# Shaping a minibinder against a bacterial transketolase domain protein

An arginine projects from a loop just beyond a strand of the target, a bacterial transketolase C-terminal domain-containing protein. The starting design, an 87-residue minibinder, surrounds this arginine and pairs its own fifth strand with the target's strand. All structures and binding outcomes here are computed predictions, with no measurements behind them.

Target sequence: MPYLHRFYAPCDSASAFIAIRDMAACYGAHIIGIPRDNLPTLAKSDGTAVWGANDAFETVTAVRESEEAGLAILAFGAPAAIAVEASETLSASGIPVDVHVVNALPFDEGQLEALMERYPAGVVTVEDGLIGNAASGLRGFANIVASVPSDTPTDHVGIVDPRIAPAEGHYELWDHFGITTETLIKAVKSLG

Starting binder: QSLAEILRDLLRDLLSKGKELEIFEPGKDGESFTIRALSEEEGNIRFTIRLSSGRTVDATLVRSEDFPNEDFIDALVDDDDDDDDDN

This is the structural model for those sequences.
Amino acid sequence: MPYLHRFYAPCDSASAFIAIRDMAACYGAHIIGIPRDNLPTLAKSDGTAVWGANDAFETVTAVRESEEAGLAILAFGAPAAIAVEASETLSASGIPVDVHVVNALPFDEGQLEALMERYPAGVVTVEDGLIGNAASGLRGFANIVASVPSDTPTDHVGIVDPRIAPAEGHYELWDHFGITTETLIKAVKSLG
Amino acid sequence: QSLAEILRDLLRDLLSKGKELEIFEPGKDGESFTIRALSEEEGNIRFTIRLSSGRTVDATLVRSEDFPNEDFIDALVDDDDDDDDDN
């Protein structure tokens, strides 16, 4: 019996369709997280959608990039939109910050390390509890990134225990656990 | 309406009517996949996706109280086997 090959965490409808197509093309066992709430289409800086349904699958998509950024946000799953908002706010204030959206785990060999090495001032992760262990507190995606052998400083924003979430929806959950643009901005500033 | 709600409603409709849904991929001539709902137990809906290549996906749309904001597709994708095992 095959072990889990990929865990997909699409952040909008187009990326979910791409994830399903990629899953179907790969032998093995897979999981795709499917949000129960309505999420906005993730947009490029020119306002057009990051993904269209015919796009090829990428494990990681660069959504905001600049030549001068020494800092990045890595978003896993639905909070990608908050990462983009934080990056735009910080960049407008004179602190350029790139955004990469992680669409699935695991990374290719060396891919995450190479990505982190681009950002010597630091990387902040954001996630909403798709993966993790309530007993460990800050596990899942943040732990994967923090465990990479890299000199890049890291910090994280995210849910530590999805089982204690309020029953009322993503945005109330995110506010309760501090998954907000303001928290991300503070985390990025504390590194840089 | 969330993607999870759209997918769940679709699978329940297919199950109740005993029907398949074929979806053609835009811009990929002749490529399609066929969705067939098999059963539902405790809010989990088993279904298959059969690709025009003959590849099959055995999947379940899972709802768990441990993950309040997400449903999951839990899938096993068979190797390039053309076995049609419609039950």

Each trial makes substitutions in the current lead, which is initially the starting binder.

## Trial 1: Asp71Ile/Leu76Ile

Is Asp71Ile/Leu76Ile predicted to bind more poorly than the current lead?

Result: Yes, far more poorly. On the pairing strand, Asp71 forms a salt bridge with target Arg36, and Leu76 rests against target Gly28 and Ala29. The variant cannot be placed reliably. Losing the salt bridge is a plausible cause, though neither substitution is tested alone.

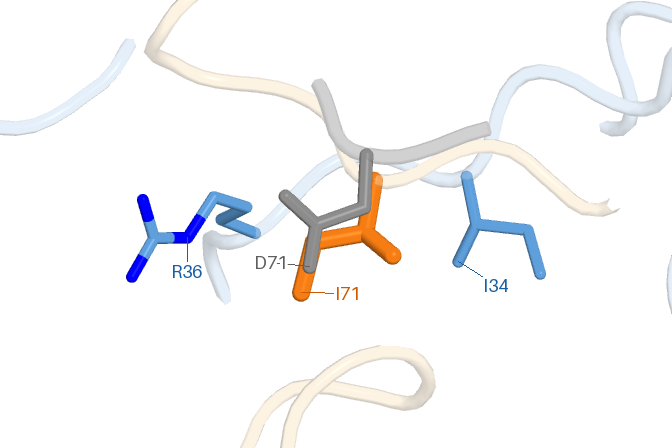
Asp71Ile beside target Ile34 and Arg36, with the old side chain gray, the new one orange and target residues blue. Dashes in these pictures mark polar contacts in a single prediction; some don't hold up in repeat predictions, and the text doesn't count them.

## Trial 2: Asn69Asp/Glu70Tyr/Ala75Val

Does Asn69Asp/Glu70Tyr/Ala75Val hurt or help predicted binding?

Result: It hurts greatly. In the lead, Asn69 touches target His170, Glu70 lies near target Asp128, and Ala75 meets target Met23. No dependable complex emerges for the variant, perhaps because larger side chains crowd the paired strands.

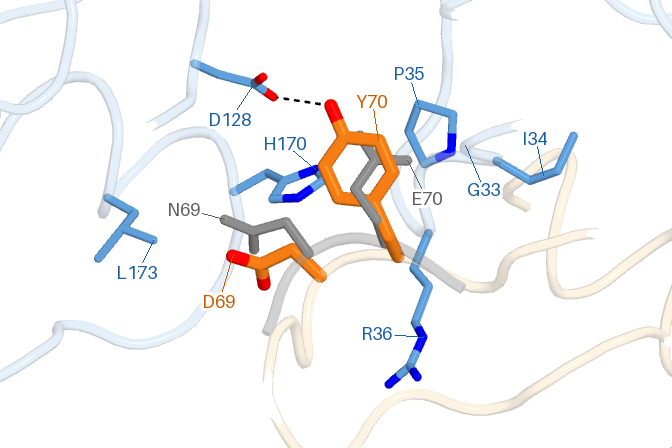
Glu70Tyr and Asn69Asp near target Arg36, Asp128 and His170.

## Trial 3: Phe33Gln/Phe67Tyr/Val77Gly

What should Phe33Gln/Phe67Tyr/Val77Gly do to target engagement?

Result: Much weaker engagement is predicted. The lead's Phe33 contacts target Phe17, its Phe67 backbone bonds to target Arg36, and its Val77 nestles against target Met23, Ala24, Cys26 and Tyr27. The variant's placement is uncertain, but glutamine and glycine probably sacrifice hydrophobic contact.

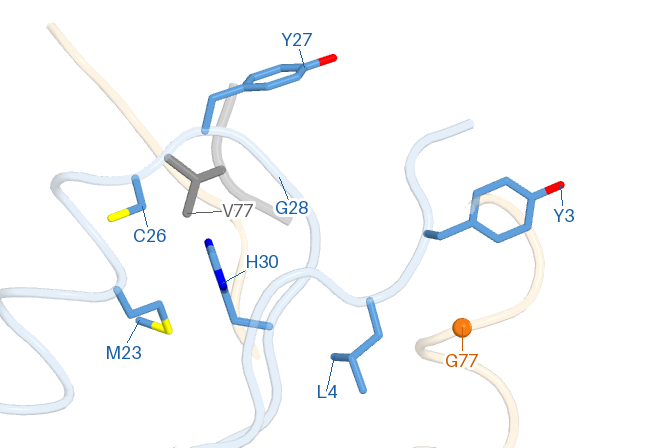
Val77Gly overlaid on the lead's pose, near target Met23, Cys26 and Tyr27.

## Trial 4: Glu70Val/Ala75Gly

Is Glu70Val/Ala75Gly expected to be a poorer binder than the current lead?

Result: No, it is predicted to bind better and becomes the current lead. Glu70 holds a negative charge near target Asp128, whereas Val70 fits against target Gly33, Ile34 and Leu130. Gly75 gives up contact with target Met23 but keeps the backbone bond to target His30. Binder Val57 now reaches that methionine, and binder Phe67 reaches target Pro162. Relief of charge repulsion by a strand-friendly valine may explain the gain, although glycine could contribute.

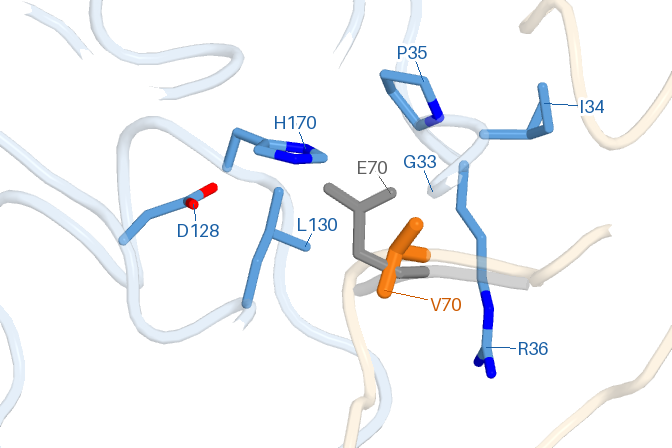
Glu70Val among target Gly33, Ile34, Asp128 and Leu130.

## Trial 5: Val70Tyr/Gly75Ile

Is modelled binding hurt or helped by Val70Tyr/Gly75Ile?

Result: It is badly hurt. Tyr70 adds a hydrogen bond to target Asp128, and Ile75 meets target Met23 and Ala24. However, binder Val57 and Ile73 lose target Met23, and binder Phe67 loses target Pro162. The added bulk seems to displace useful neighbors.

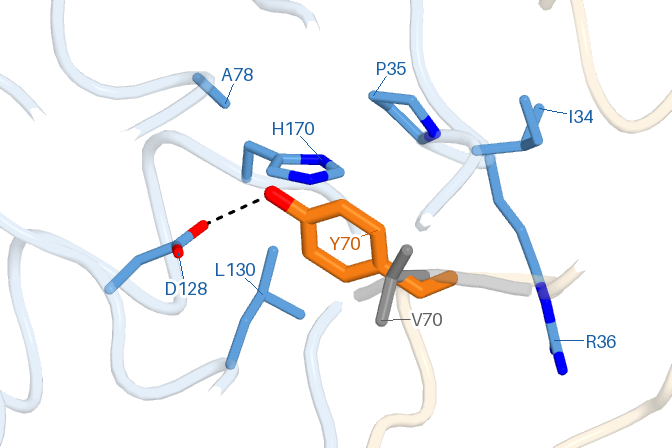
Val70Tyr near target Pro35, Asp128 and His170.

## Trial 6: Arg55Trp/Ile73Met

How is Arg55Trp/Ile73Met likely to affect engagement?

Result: Predicted engagement falls sharply. In the lead, Arg55 hydrogen-bonds to the backbone of target Ala25, while Ile73 sits in a hydrophobic patch of target Ile20, Met23, Ile32 and Ile34. The variant finds no convincing position. Tryptophan may forfeit the hydrogen bond, and flexible methionine may fit the patch poorly.

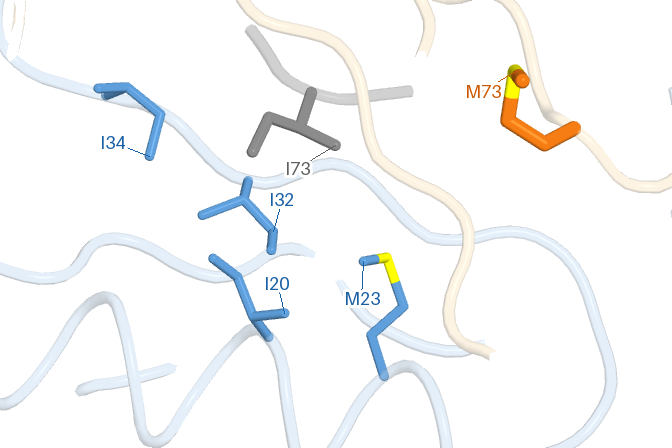
Ile73Met overlaid on the lead's pose, with target Ile20, Met23, Ile32 and Ile34.

## Trial 7: Ile23Val/Phe33Ile/Leu76Tyr

Does Ile23Val/Phe33Ile/Leu76Tyr make a poorer predicted binder?

Result: No, a roughly equivalent one, so the lead stays. Binder position 23 makes no lasting contact before or after. Ile33 loses target Phe17, while Tyr76 keeps target Gly28 and Ala29 but loses Pro2. The lost contacts appear dispensable in this combination.

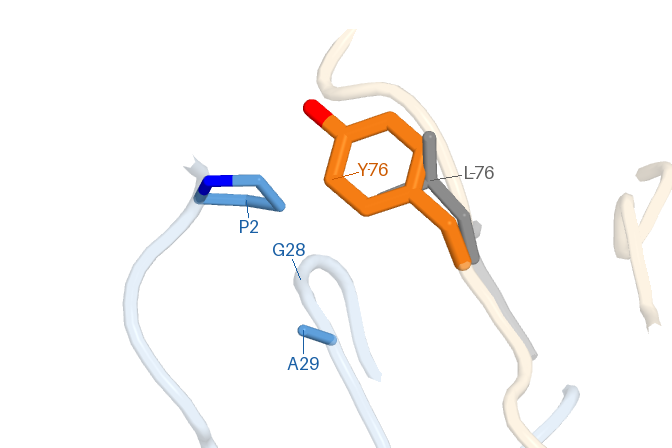
Leu76Tyr beside target Pro2, Gly28 and Ala29.

## Trial 8: Lys28His/Asp66Tyr/Ile73Leu

Does Lys28His/Asp66Tyr/Ile73Leu hurt or help?

Result: It hurts predicted binding. Binder position 28 stays out of steady contact, and Tyr66 only grazes target Arg163, which Asp66 rests against. Leu73 misses target Ile34, suggesting that isoleucine's branch near the backbone suits this patch better.

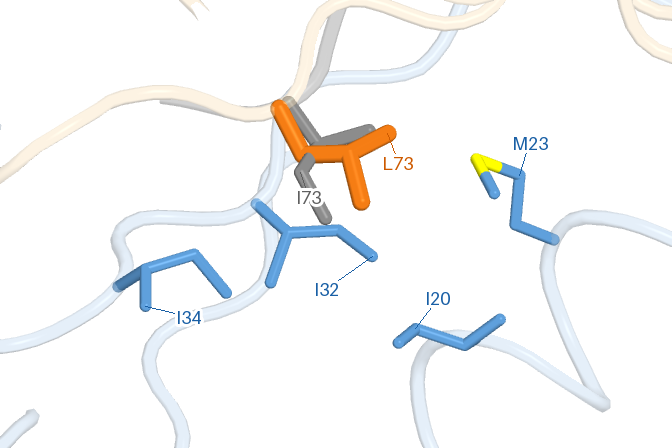
Ile73Leu among target Ile20, Met23, Ile32 and Ile34.

## Trial 9: Gln1Ser/Ile73Thr/Asp79Leu

What follows for engagement from Gln1Ser/Ile73Thr/Asp79Leu?

Result: Far weaker engagement is expected, with no trustworthy bound arrangement. The lead's Gln1 and Asp79 merely brush target Asn38 and Tyr27, respectively. Suspicion therefore falls on Thr73, which would bring a smaller, polar side chain to the hydrophobic patch.

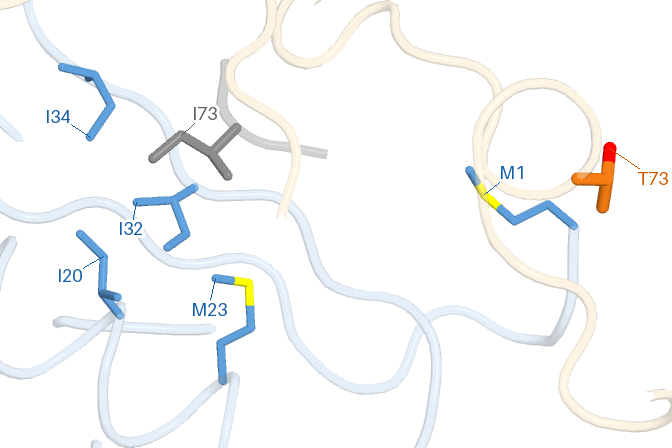
Ile73Thr overlaid on the lead's pose, near target Ile20, Met23, Ile32 and Ile34.

## Trial 10: Phe67Leu/Asp79Tyr

Is Phe67Leu/Asp79Tyr a poorer binder than the current lead in the model?

Result: Yes, a poorer one. Leu67 still touches target Leu130 and Pro162 but loses the backbone hydrogen bond to target Arg36, possibly because the binder's loop shifts. Tyr79's closer contact with target Tyr27 apparently does not compensate.

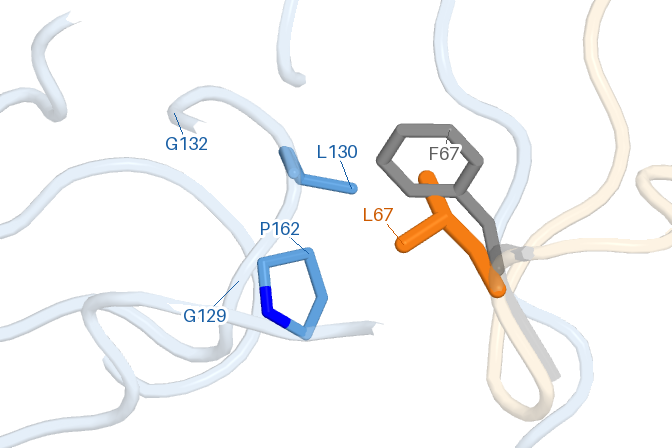
Phe67Leu beside target Leu130 and Pro162.

## Trial 11: Glu31Pro/Phe72Leu/Leu76Tyr

Will Glu31Pro/Phe72Leu/Leu76Tyr hurt or help computed binding?

Result: It helps, and the variant becomes the current lead. Leu72 keeps target Ile31 but gives up Phe7 and Gly33, while Tyr76 preserves leucine's contacts. Binder Phe33 gains target Arg21, and binder Val77 loses target Ala24. These contacts do not readily explain the gain. Pro31, which like the glutamate makes no steady contact, might stiffen its loop.

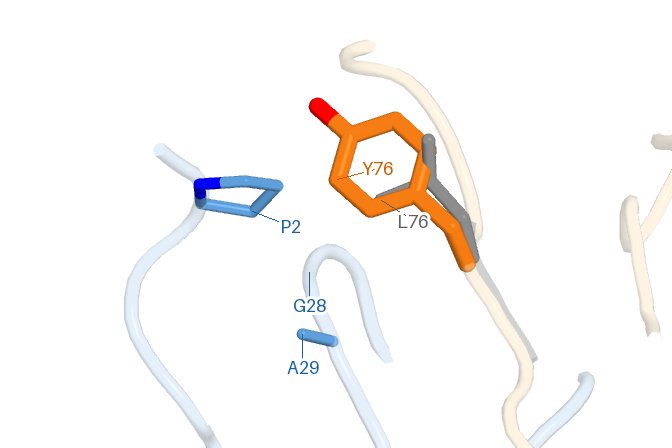
Leu76Tyr with target Pro2, Gly28 and Ala29.

## Trial 12: Asn69Asp/Ile73Val/Asp80Tyr

What change in engagement should Asn69Asp/Ile73Val/Asp80Tyr bring?

Result: A large loss is predicted. Asn69 hydrogen-bonds to the side chain and backbone of target Asp128. Aspartate lacks the amide donor, loses those bonds and may be repelled. The shorter Val73 also loses packing against target Ile20 and Ile32, so either substitution could matter. Binder position 80 remains unengaged.

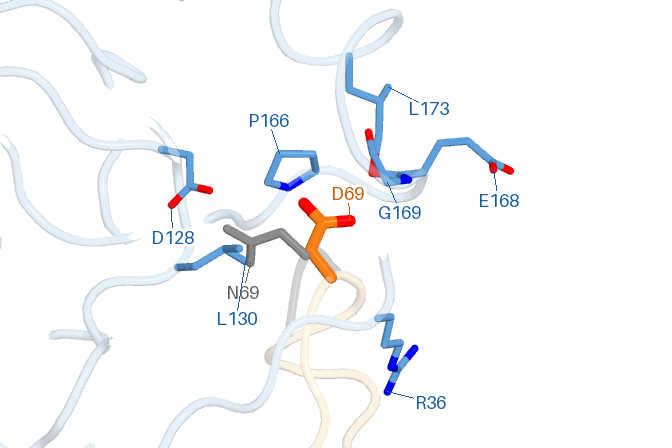
Asn69Asp near target Arg36, Asp128 and Leu130.

## Trial 13: Leu3Ala/Ile35Leu

Is Leu3Ala/Ile35Leu predicted to bind less well than the current lead?

Result: Yes, far less well. Leu3, on the binder's helix, leans on target Ile34, which Ala3 only skims. Binder position 35 has no stable target contact either way, so lost hydrophobic cover is the simplest explanation, though an effect on the binder's fold is possible.

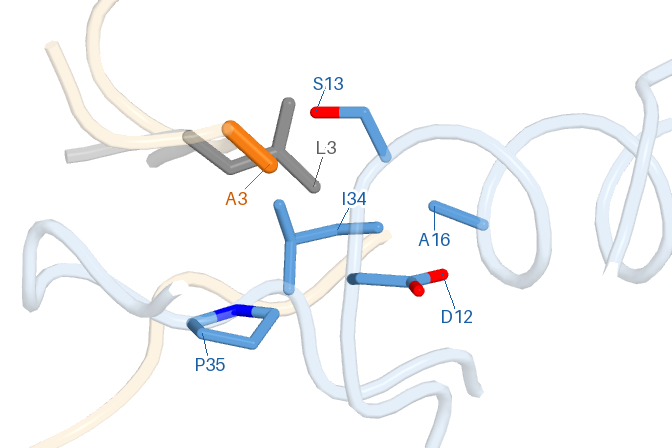
Leu3Ala near target Ser13, Ile34 and Pro35.

## Trial 14: Asp66Leu/Val70Leu

Does Asp66Leu/Val70Leu harm or aid modelled binding?

Result: It harms it. Binder position 66 scarcely reaches target Pro162 in either form. Leu70 trades valine's contacts with target Ile34 and Leu130 for Pro35. Binder Phe67 and Asn69 lose hydrogen bonds to target Arg36 and the Asp128 backbone, respectively, suggesting that the longer side chain disturbs the adjoining loop.

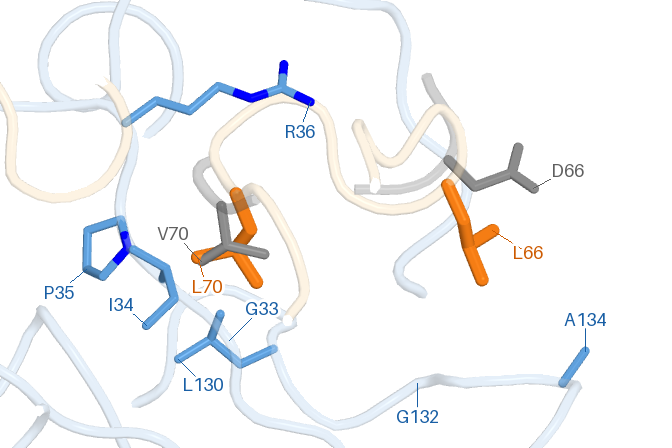
Val70Leu and Asp66Leu with target Ile34, Pro35, Arg36 and Leu130.

## Trial 15: Ala4Gly/Glu25Phe

How should engagement respond to Ala4Gly/Glu25Phe?

Result: It is predicted to weaken greatly. Gly4 loses alanine's snug fit against target Ile34 and Arg36 and its backbone bond to target Pro35, and may loosen the helix. Phe25 touches target Phe17, Arg21 and Ala53 but cannot keep glutamate's salt bridge to that arginine. Either loss could be responsible.

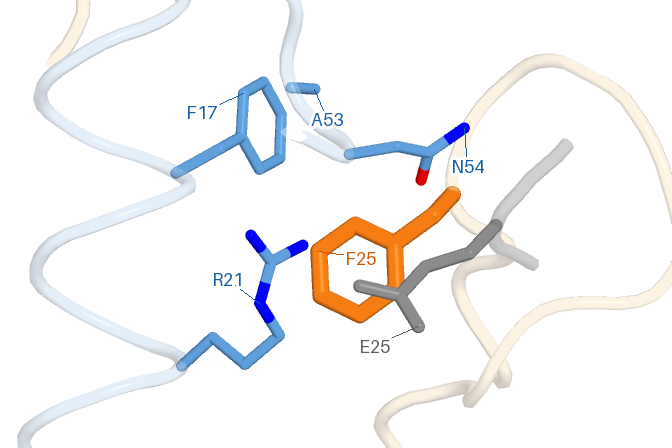
Glu25Phe near target Phe17, Arg21 and Ala53.

## The final design

The best design is the lead from trial 11, carrying Glu31Pro/Glu70Val/Phe72Leu/Ala75Gly/Leu76Tyr. It is predicted to bind far better than the start, with a confidently modelled interface.

Final binder: QSLAEILRDLLRDLLSKGKELEIFEPGKDGPSFTIRALSEEEGNIRFTIRLSSGRTVDATLVRSEDFPNVDLIDGYVDDDDDDDDDN

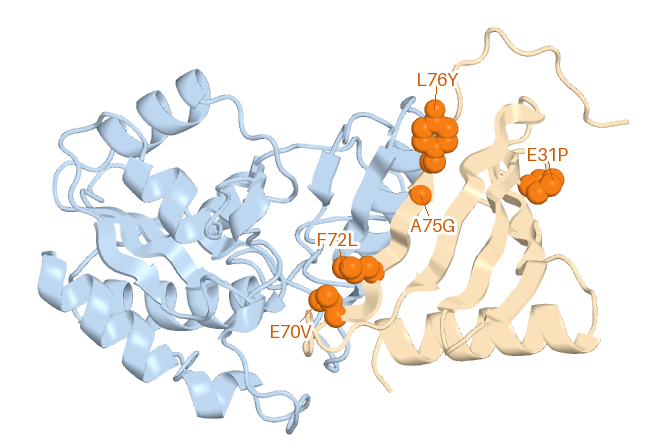
The final complex, with the target pale blue, the binder pale orange and side chains that differ from the start as orange spheres.

## What this target wants

The predictions favor a binder strand that pairs with the target backbone from Gly28 to Arg36. Side-chain preferences are inferences, since every trial combines substitutions.

Along that binder strand, they favor isoleucine at 73 for the hydrophobic patch, compact, uncharged valine at 70, and little bulk at 75. Leucine is accepted at 72, and leucine or tyrosine at 76. Around target Arg36, the favored binder offers Asp71 for a salt bridge, Phe67 in a hydrogen-bonding loop, and Asn69 as a neutral partner for target Asp128. Binder Leu3 and Ala4 cover target Ile34, while binder Glu25 pairs with target Arg21.

The predictions disfavor replacing Ile73 even with close relatives, enlarging binder positions 70 and 75, placing acids beside target Asp128, trimming the helix's contacts, and trading salt bridges for hydrophobic bulk.